Q: What sort of surface does this nanobody cover on its target, a ribosomal protein N-acetylase from the Terrabacteria group?

Here is the acetyltransferase target: MSCVLETIRLQLRSCQIEDVQIVHMLWINDCIRYFLFDNRVISLDEAQSFVEDSLANFEQHGYGIWLVFERGNDSLVGFAGFLPSQQGTPSLIYGIHPDRWGCGYATEAASAVLNYALENLALSKVRADVDEPNVASVRVLEKLRMRRIGDAIVNGHPLIYFERSRSEESINS

And here is the starting nanobody: QLQLVESGGGLVQAGGSMRLSCAASRNISFYPIGWHRQAPGKQRELVAKIYLTRPYYADSVKGRFTISRDNTKNTVYLQMNSLKVEDTAVYYCAAYRAMDKEQYWGQGTQVTVSS

Structure prediction before any mutation:
């Protein structure tokens, strides 16, 4: 069950079981894993578990993890999407391969999945969490007009929480 | 969603033994999984944690408690030996998923050590 989103420069497609090796290679990159996995090098089996979770989430919720490619040449840029959370509000995640930094791709990819969630899935709100030292991600969330709603220490990591709600004014206009 | 369910608590005499179980709704071999406890009027504290094959123990339980995992049953165990009255607490199973940035908690199981 493939879900595809497009932007001016990017094509996002839902990750499939055939993508496990690509997903693993992306997620063990030292710049990506640093905040995403607390610098842990995950195994191929663990990457497969997350891809399987994403397939189930697309089936159940209409969201999951998209792989992000450059339009026209299918070059891998990164990933973006949502995870379900215990409190019920899905949490935005994304990461861009370091060779592709500085081009606005994080904001472009995250904006695409955010708009899909709020407009196409009609979710009332979404959240994001980011490690406090991850200044680049904080800036991306601010560009996405997500509002800082709090902070906490989870497993020893200081996190900042952001939220964006579907605006009633936007819906009516 | 990852769900955790503790079992095996109850009443035991000081010096005795007890084994707690934490059953997970999915494969937990990839996650740091641990046991925390909260005694009446106290803060919740980490007791033992297992990540991959590496256990960690709080100083207060080192040598008396053993954490182990059976991945075929998606279950983590806490073997508690030489129990003391100060081990009396509600014991919670917890798992951390770094991608989610969330600590998942079970409902807790009461352990009461009588003198």
């Amino acid at each position: 069950m493939s879900c595809v989103l497009e932007t001016i420069r990017l094509q996002l497609r839902s990750c499939q079981i055939e993508d496990v090796q690509i997903v693993h290679m992306l997620w063990i990159n030292d710049c990506i894993r640093y905040f995403l996995f607390d610098n842990r090098v995950i195994s191929l089996d663990e990457a497969q578990s997350f891809v399987e979770d994403s397939l189930a989430n697309f089936e159940q919720h209409g969201y999951g993890i998209w792989l992000v490619f450059e339009r026209g040449n299918d070059s891998l840029v990164g990933f973006a999407g949502f995870l379900p959370s215990q409190q019920g509000t899905p949490s935005l995640i994304y990461g861009i391969h370091p060779d592709r930094w500085g081009c606005g791709y994080a904001t472009e990819a995250a904006s695409a999945v955010l708009n899909y969630a709020l407009e196409n899935l009609a979710l009332s709100k979404v959240r994001a969490d980011v490690d406090e030292p991850n200044v680049a991600s904080v800036r991306v969330l601010e560009k996405l007009r997500m509002r800082r709603i709090g902070d906490a220490i989870v497993n020893g990591h200081p996190l900042i929480y952001f939220e964006r709600s579907r605006s009633e004014e936007s819906i009516n206009s | 969603q990852l769900q955790l369910v503790e079992s095996g608590g109850g009443l035991v005499q000081a010096g005795g033994s007890m084994r707690l179980s934490c059953a997970a709704s999915r494969n937990i071999s990839f996650y740091p999984i641990g046991w925390h406890r909260q005694a009446p009027g106290k803060q919740r504290e980490l007791v033992a944690k297992i990540y991959l094959t590496r256990p960690y123990y709080a100083d207060s339980v080192k040598g008396r408690f053993t954490i182990s995992r059976d991945n075929t049953k998606n279950t983590v165990y806490l073997q508690m030996n030489s129990l003391k009255v100060e081990d009396t607490a509600v014991y919670y199973c917890a798992a951390y998923r770094a991608m989610d940035k969330e600590q998942y908690w079970g409902q807790g199981t009461q352990v009461t050590v009588s003198s």

A: It covers helices, strands and loops, where hydrophobic residues such as W27, F37, F50 and L83 lie among charged ones, including D38, R40, E46, D53, D129 and D131. Numbering runs sequentially along each chain, not by an antibody scheme. Every structure and binding outcome here is computed, with no measurement behind it.

The starting nanobody makes most of its contacts through CDR3. Its M99 nestles among the hydrophobic residues, its R97 forms a salt bridge with target D53, and its K101 pairs with target D38 and D131. R26 and F30 in CDR1 and Y51 in CDR2 also reach the target.

Q: Take each mutant against the incumbent, meaning the best design so far. What does R26T in CDR1 do?

A: It is predicted to be tolerated, and the starting design remains the incumbent. Threonine gives up the arginine's salt bridge with target D53 and finds no lasting contact, while binder D100 settles against target L83. That bridge may be worth little, or the new packing may offset its loss.

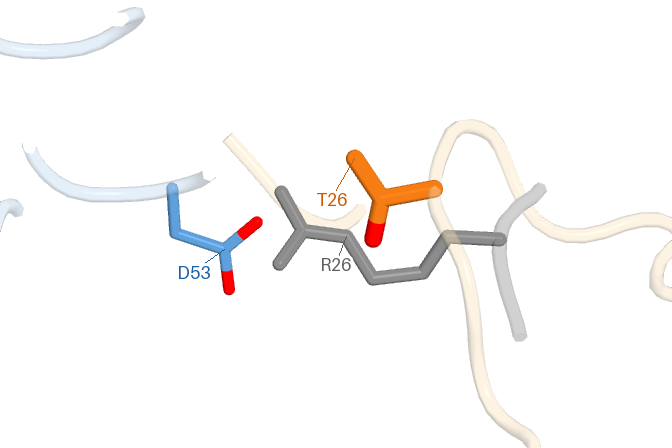
R26T is shown beside target D53, with the old side chain in gray, the new one in orange and target residues in blue. In every panel, a dashed line is a polar contact in that particular model; the discussion ignores those that don't recur across predictions.

Q: What about D100Y in CDR3?

A: Predicted binding is much stronger, and this mutant becomes the incumbent. The aspartate only grazes target L83 and D129, whereas tyrosine rests firmly against L83. Elsewhere, binder R97 loses its packing with target F50, and binder K101 its bridge to target D38. An aromatic ring probably suits the leucine better, and removing a negative charge near D129 may also help.

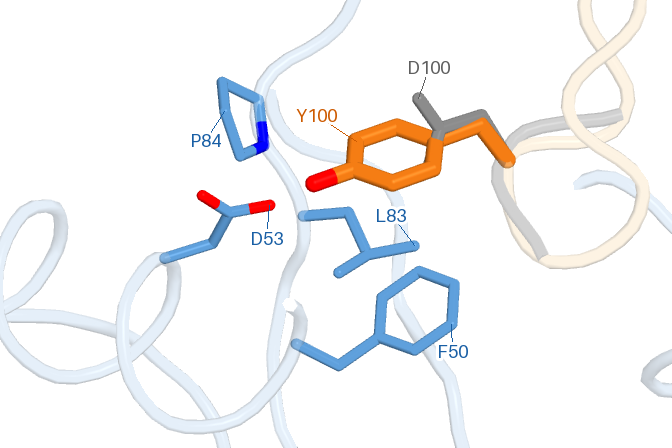
D100Y is shown with target F50, D53, L83 and P84.

Q: And K101S, next door?

A: The modelled interface deteriorates, so K101 stays. Lysine forms a salt bridge with target D131, hydrogen bonds to the backbone of F35 and lies along D129 and L159. Serine offers just a hydrogen bond to D129. This acidic spot seems to call for a long, positively charged side chain.

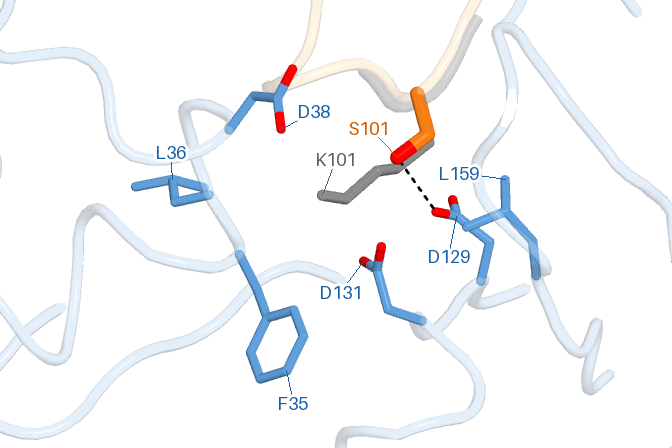
K101S is shown with target F35, D38, D129, D131 and L159.

Q: How does P32N in CDR1 fare?

A: It is predicted to be advantageous and is carried forward. Neither residue holds a contact with the target, so the effect looks indirect, perhaps through freeing the backbone from proline's ring. Binder Y51 and Y96 gain hydrogen bonds to target E46 and D38 respectively, and binder R97 gains a salt bridge with E46. Meanwhile binder R26 lets go of target D53, and binder K101 of target L159.

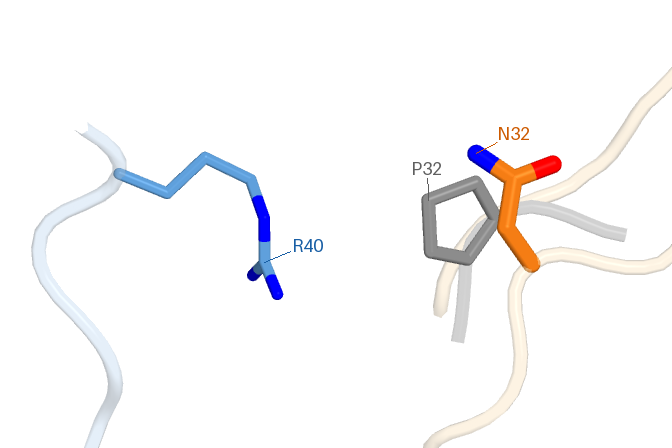
P32N is shown with target R40.

Q: What happens with R97L in CDR3?

A: Predicted binding is weaker, and R97 is retained. Leucine still leans on target F50 but cannot reproduce arginine's salt bridges with E46 and D53 or its hydrogen bond to S49. Binder Y100 and Q103 also lose hydrogen bonds, to target D53 and N155 respectively. Added packing by binder A98 and K101 apparently fails to replace those polar links.

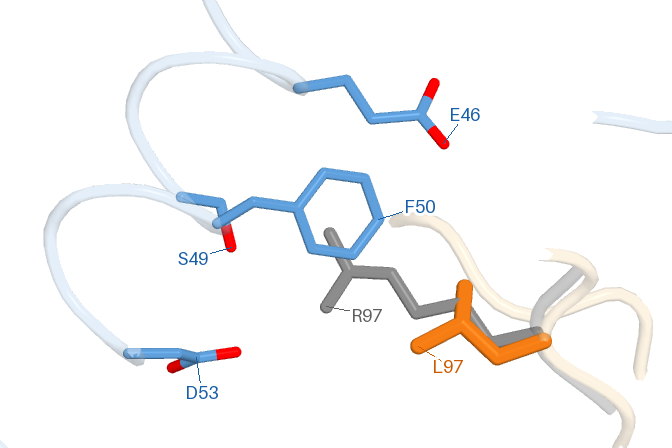
R97L is shown with target E46, S49, F50 and D53.

Q: What about N32E and I33V together in CDR1?

A: The modelled interface improves, and both mutations pass into the incumbent. Where asparagine has no stable partner, glutamate forms a salt bridge with target R40 and a hydrogen bond to N155. Position 33 makes no lasting target contact as either residue. Binder Y51 loses its hydrogen bond to R40, and binder R97 its bridge to target E46. The new charge pair is a plausible cause, but no mutant separates the two mutations.

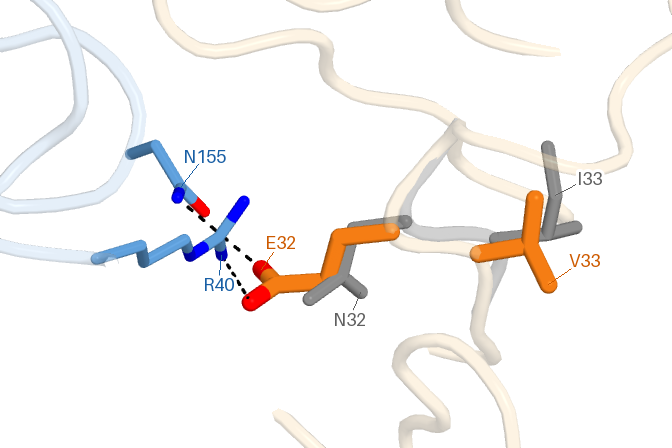
N32E and I33V are shown with target R40 and N155.

Q: And L52E in CDR2 with Q103E in CDR3?

A: The pair is predicted to be tolerated, leaving the incumbent in place. L52 has no settled target contact, and its replacement sits near the like charge of target E46. E103 preserves glutamine's contacts with target Q86 and N155 and adds packing against V154. The effects could be small or could cancel.

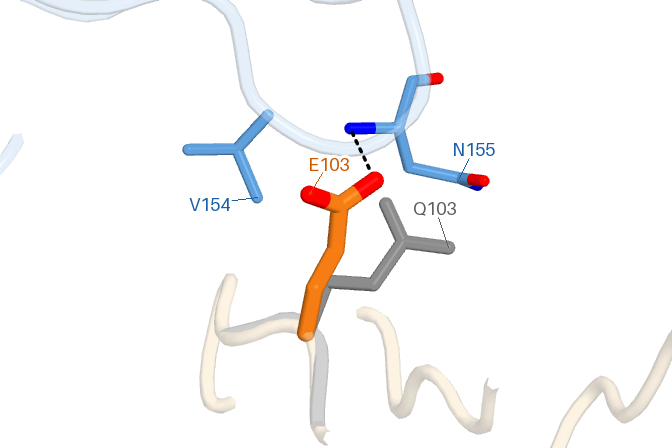
Q103E is shown with target V154 and N155.

Q: What does R97W do in CDR3?

A: It is predicted to be severely damaging and is dropped. Tryptophan keeps the contact with target F50 and hydrogen bonds to E46, but arginine's D53 salt bridge and S49 hydrogen bond disappear. Losing the charge probably hurts beside this acidic helix, and the bulky, rigid ring may add to the cost.

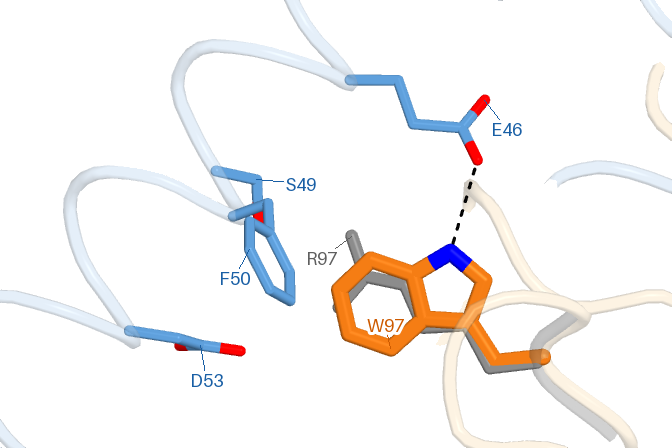
R97W is shown with target E46, S49, F50 and D53.

Q: How about F30E in CDR1?

A: Predicted binding weakens, so F30 stays. Phenylalanine spreads across D45, E46 and S49 on the target helix, while glutamate touches only E46. The likely penalty is reduced packing, along with a negative charge placed beside acidic residues.

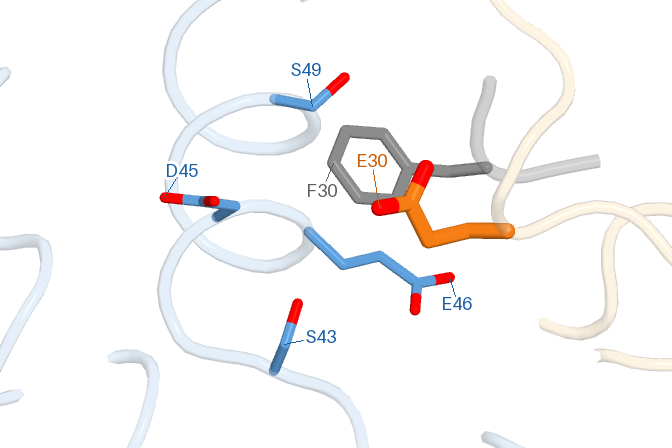
F30E is shown with target S43, D45, E46 and S49.

Q: What comes of combining Y51N in CDR2 with Y96R in CDR3?

A: The modelled interface deteriorates sharply, and both tyrosines are kept. Binder Y51 lies against target R40 and hydrogen bonds to E46, whereas N51 engages D53. Binder Y96 hydrogen bonds to target D38 and packs against it, V154 and N155, whereas R96 ends up near the positive charge of R40.

The nanobody also shifts on the target, breaking the links from its E32 to R40 and N155 and from its Y100 to D53. Neither mutation can be blamed individually.

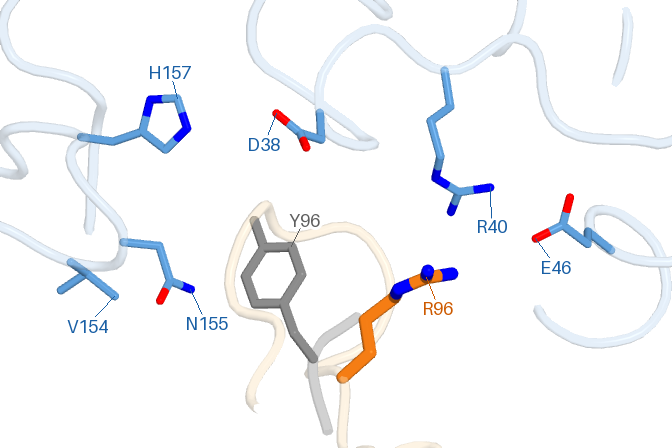
Y96R is shown with target D38, R40, V154 and N155.

Q: And R97N in CDR3?

A: This mutant is predicted to bind more weakly and is set aside. Asparagine remains against target F50 but loses the bonds to S49 and D53. Leucine and tryptophan show the same losses, which suggests that touching F50 is insufficient without arginine's reach and charge.

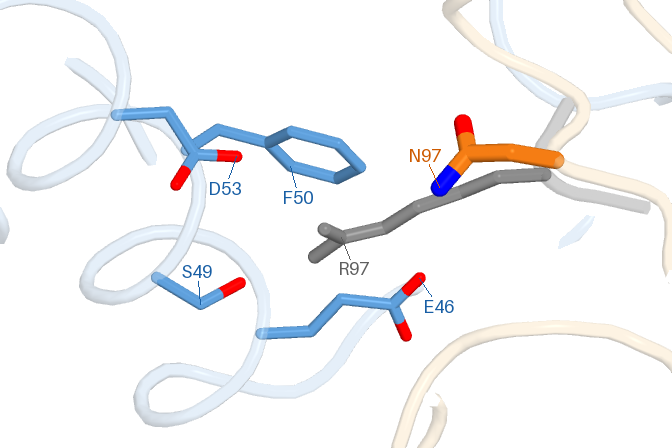
R97N is shown with target E46, S49, F50 and D53.

Q: What about L52Q in CDR2?

A: Predicted binding is essentially unchanged, and the incumbent stands. Leucine makes no persistent target contact, and glutamine merely brushes target V41 and E46, while binder E32 adds packing against target R40. Position 52 appears to be peripheral.

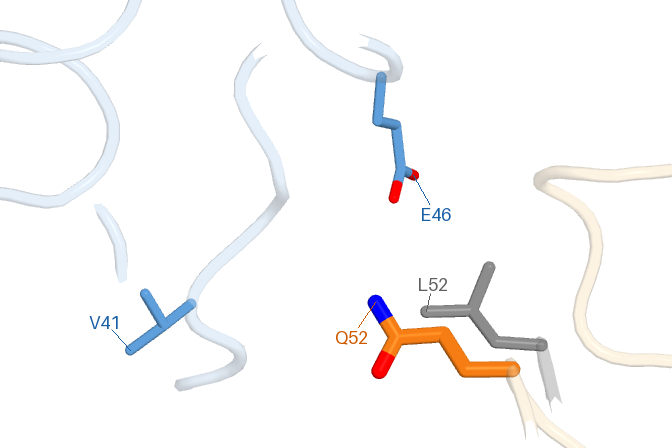
L52Q is shown with target V41 and E46.

Q: How do R97Y and Y104A fare together in CDR3?

A: Predicted binding is far weaker, so neither is adopted. Y97 packs against target F37 and F50 and hydrogen bonds to E46, but lacks arginine's bonds to S49 and D53. A104 scarcely reaches target Q86, on which Y104 rests, and binder Q103 loses its backbone hydrogen bond there. New contacts from binder A98 to target D38 and from binder M99 to target L36 do not rescue it. The other mutants at 97 make R97Y a suspect, though its share is not isolated.

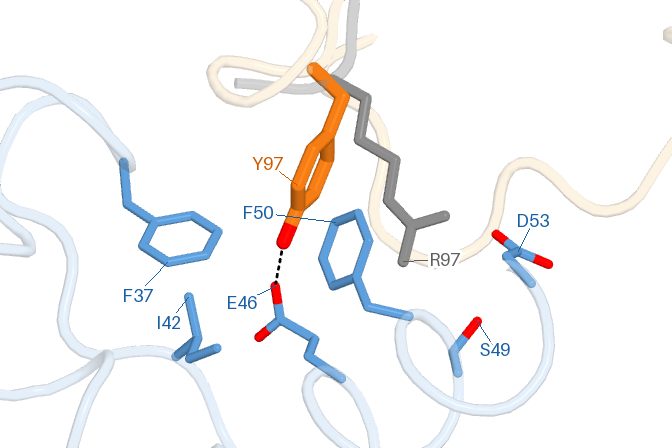
R97Y is shown with target F37, E46, S49, F50 and D53.

Q: What does Q103E do alone?

A: It is predicted to be tolerated, without displacing the incumbent. The backbone hydrogen bond to target Q86 persists, as does the hydrogen bond to the backbone of N155, while packing moves from N155 to V154. Either residue seems able to maintain the hold on these loops.

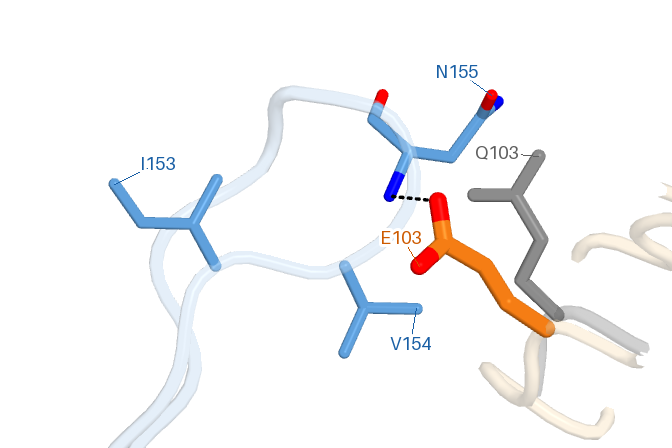
Q103E is shown with target I153, V154 and N155.

Q: And R26N in CDR1?

A: The modelled interface is about as good as before, so R26 stays. In this incumbent the arginine has no stable contact with the target, and asparagine makes none either, so there is apparently little to lose.

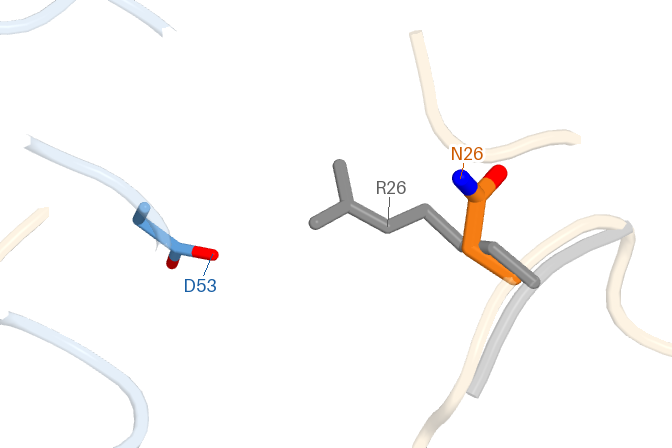
R26N is shown with target D53.

Q: What happens with Y104M in CDR3?

A: Predicted binding holds level, and the incumbent is unchanged. Methionine lies against target Q86 as tyrosine does, suggesting that this contact does not require an aromatic ring.

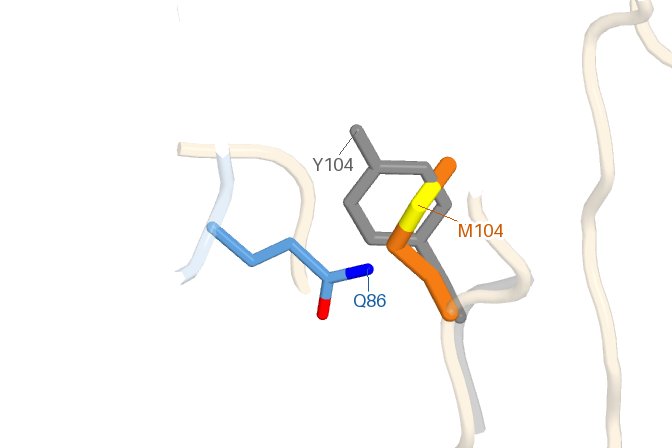
Y104M is shown with target Q86.

Q: How about A98L, also in CDR3?

A: It is predicted to be tolerated and is not carried forward. Alanine touches target F37, while leucine also reaches D38 and R40, and binder M99 gains a backbone hydrogen bond with target L36. The contacts do not explain why these additions bring no benefit.

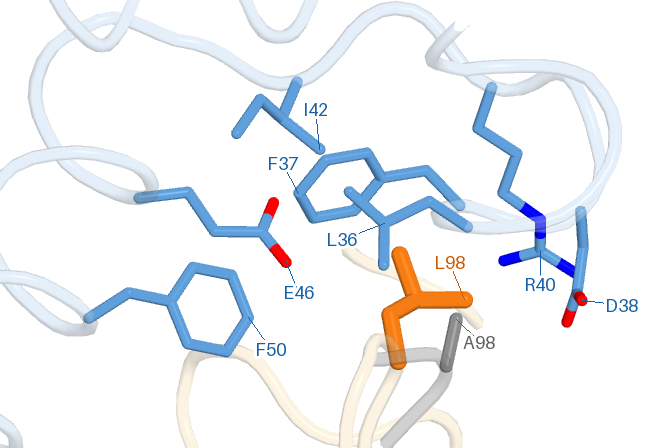
A98L is shown with target L36, F37, D38 and R40.

Q: Which design is best overall?

A: It is the incumbent carrying P32E, I33V and D100Y relative to the start, with much stronger predicted binding. In its confidently modelled interface, binder Y100 packs against target F50 and L83 and hydrogen bonds to D53.

Its sequence is: QLQLVESGGGLVQAGGSMRLSCAASRNISFYEVGWHRQAPGKQRELVAKIYLTRPYYADSVKGRFTISRDNTKNTVYLQMNSLKVEDTAVYYCAAYRAMYKEQYWGQGTQVTVSS

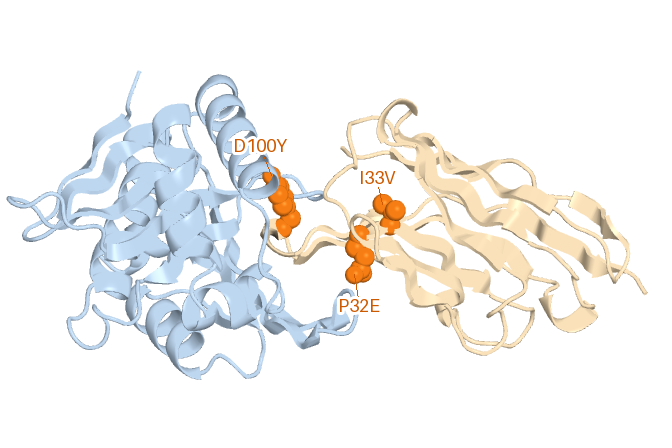
The whole final complex is shown with the target in pale blue, the binder in pale orange and the side chains that differ from the start as orange spheres.

Q: So what does this target want from a binder?

A: The predictions favor a CDR3 that combines hydrophobic packing with long, positively charged side chains. That means tyrosine over aspartate at 100, arginine at 97 reaching target S49 and D53, and lysine at 101 reaching target D38 and D131. Binder M99 fills the hydrophobic patch, although no mutant probes it.

In CDR1 they favor phenylalanine at 30 against the target helix, and glutamate at 32 facing target R40, a choice supported only together with valine at 33. The tyrosines at binder positions 51 and 96 are likewise supported as a pair. Positions 26, 52, 98, 103 and 104 each accept at least one alternative with little predicted change.

The models argue against removing the positive charge at 97 or 101, putting glutamate at 30, or exchanging the tyrosines at 51 and 96 for asparagine and arginine. Although this surface carries many acidic residues, the favored charge at each position appears to depend on its immediate neighbors, and extra contacts alone do not guarantee stronger predicted binding.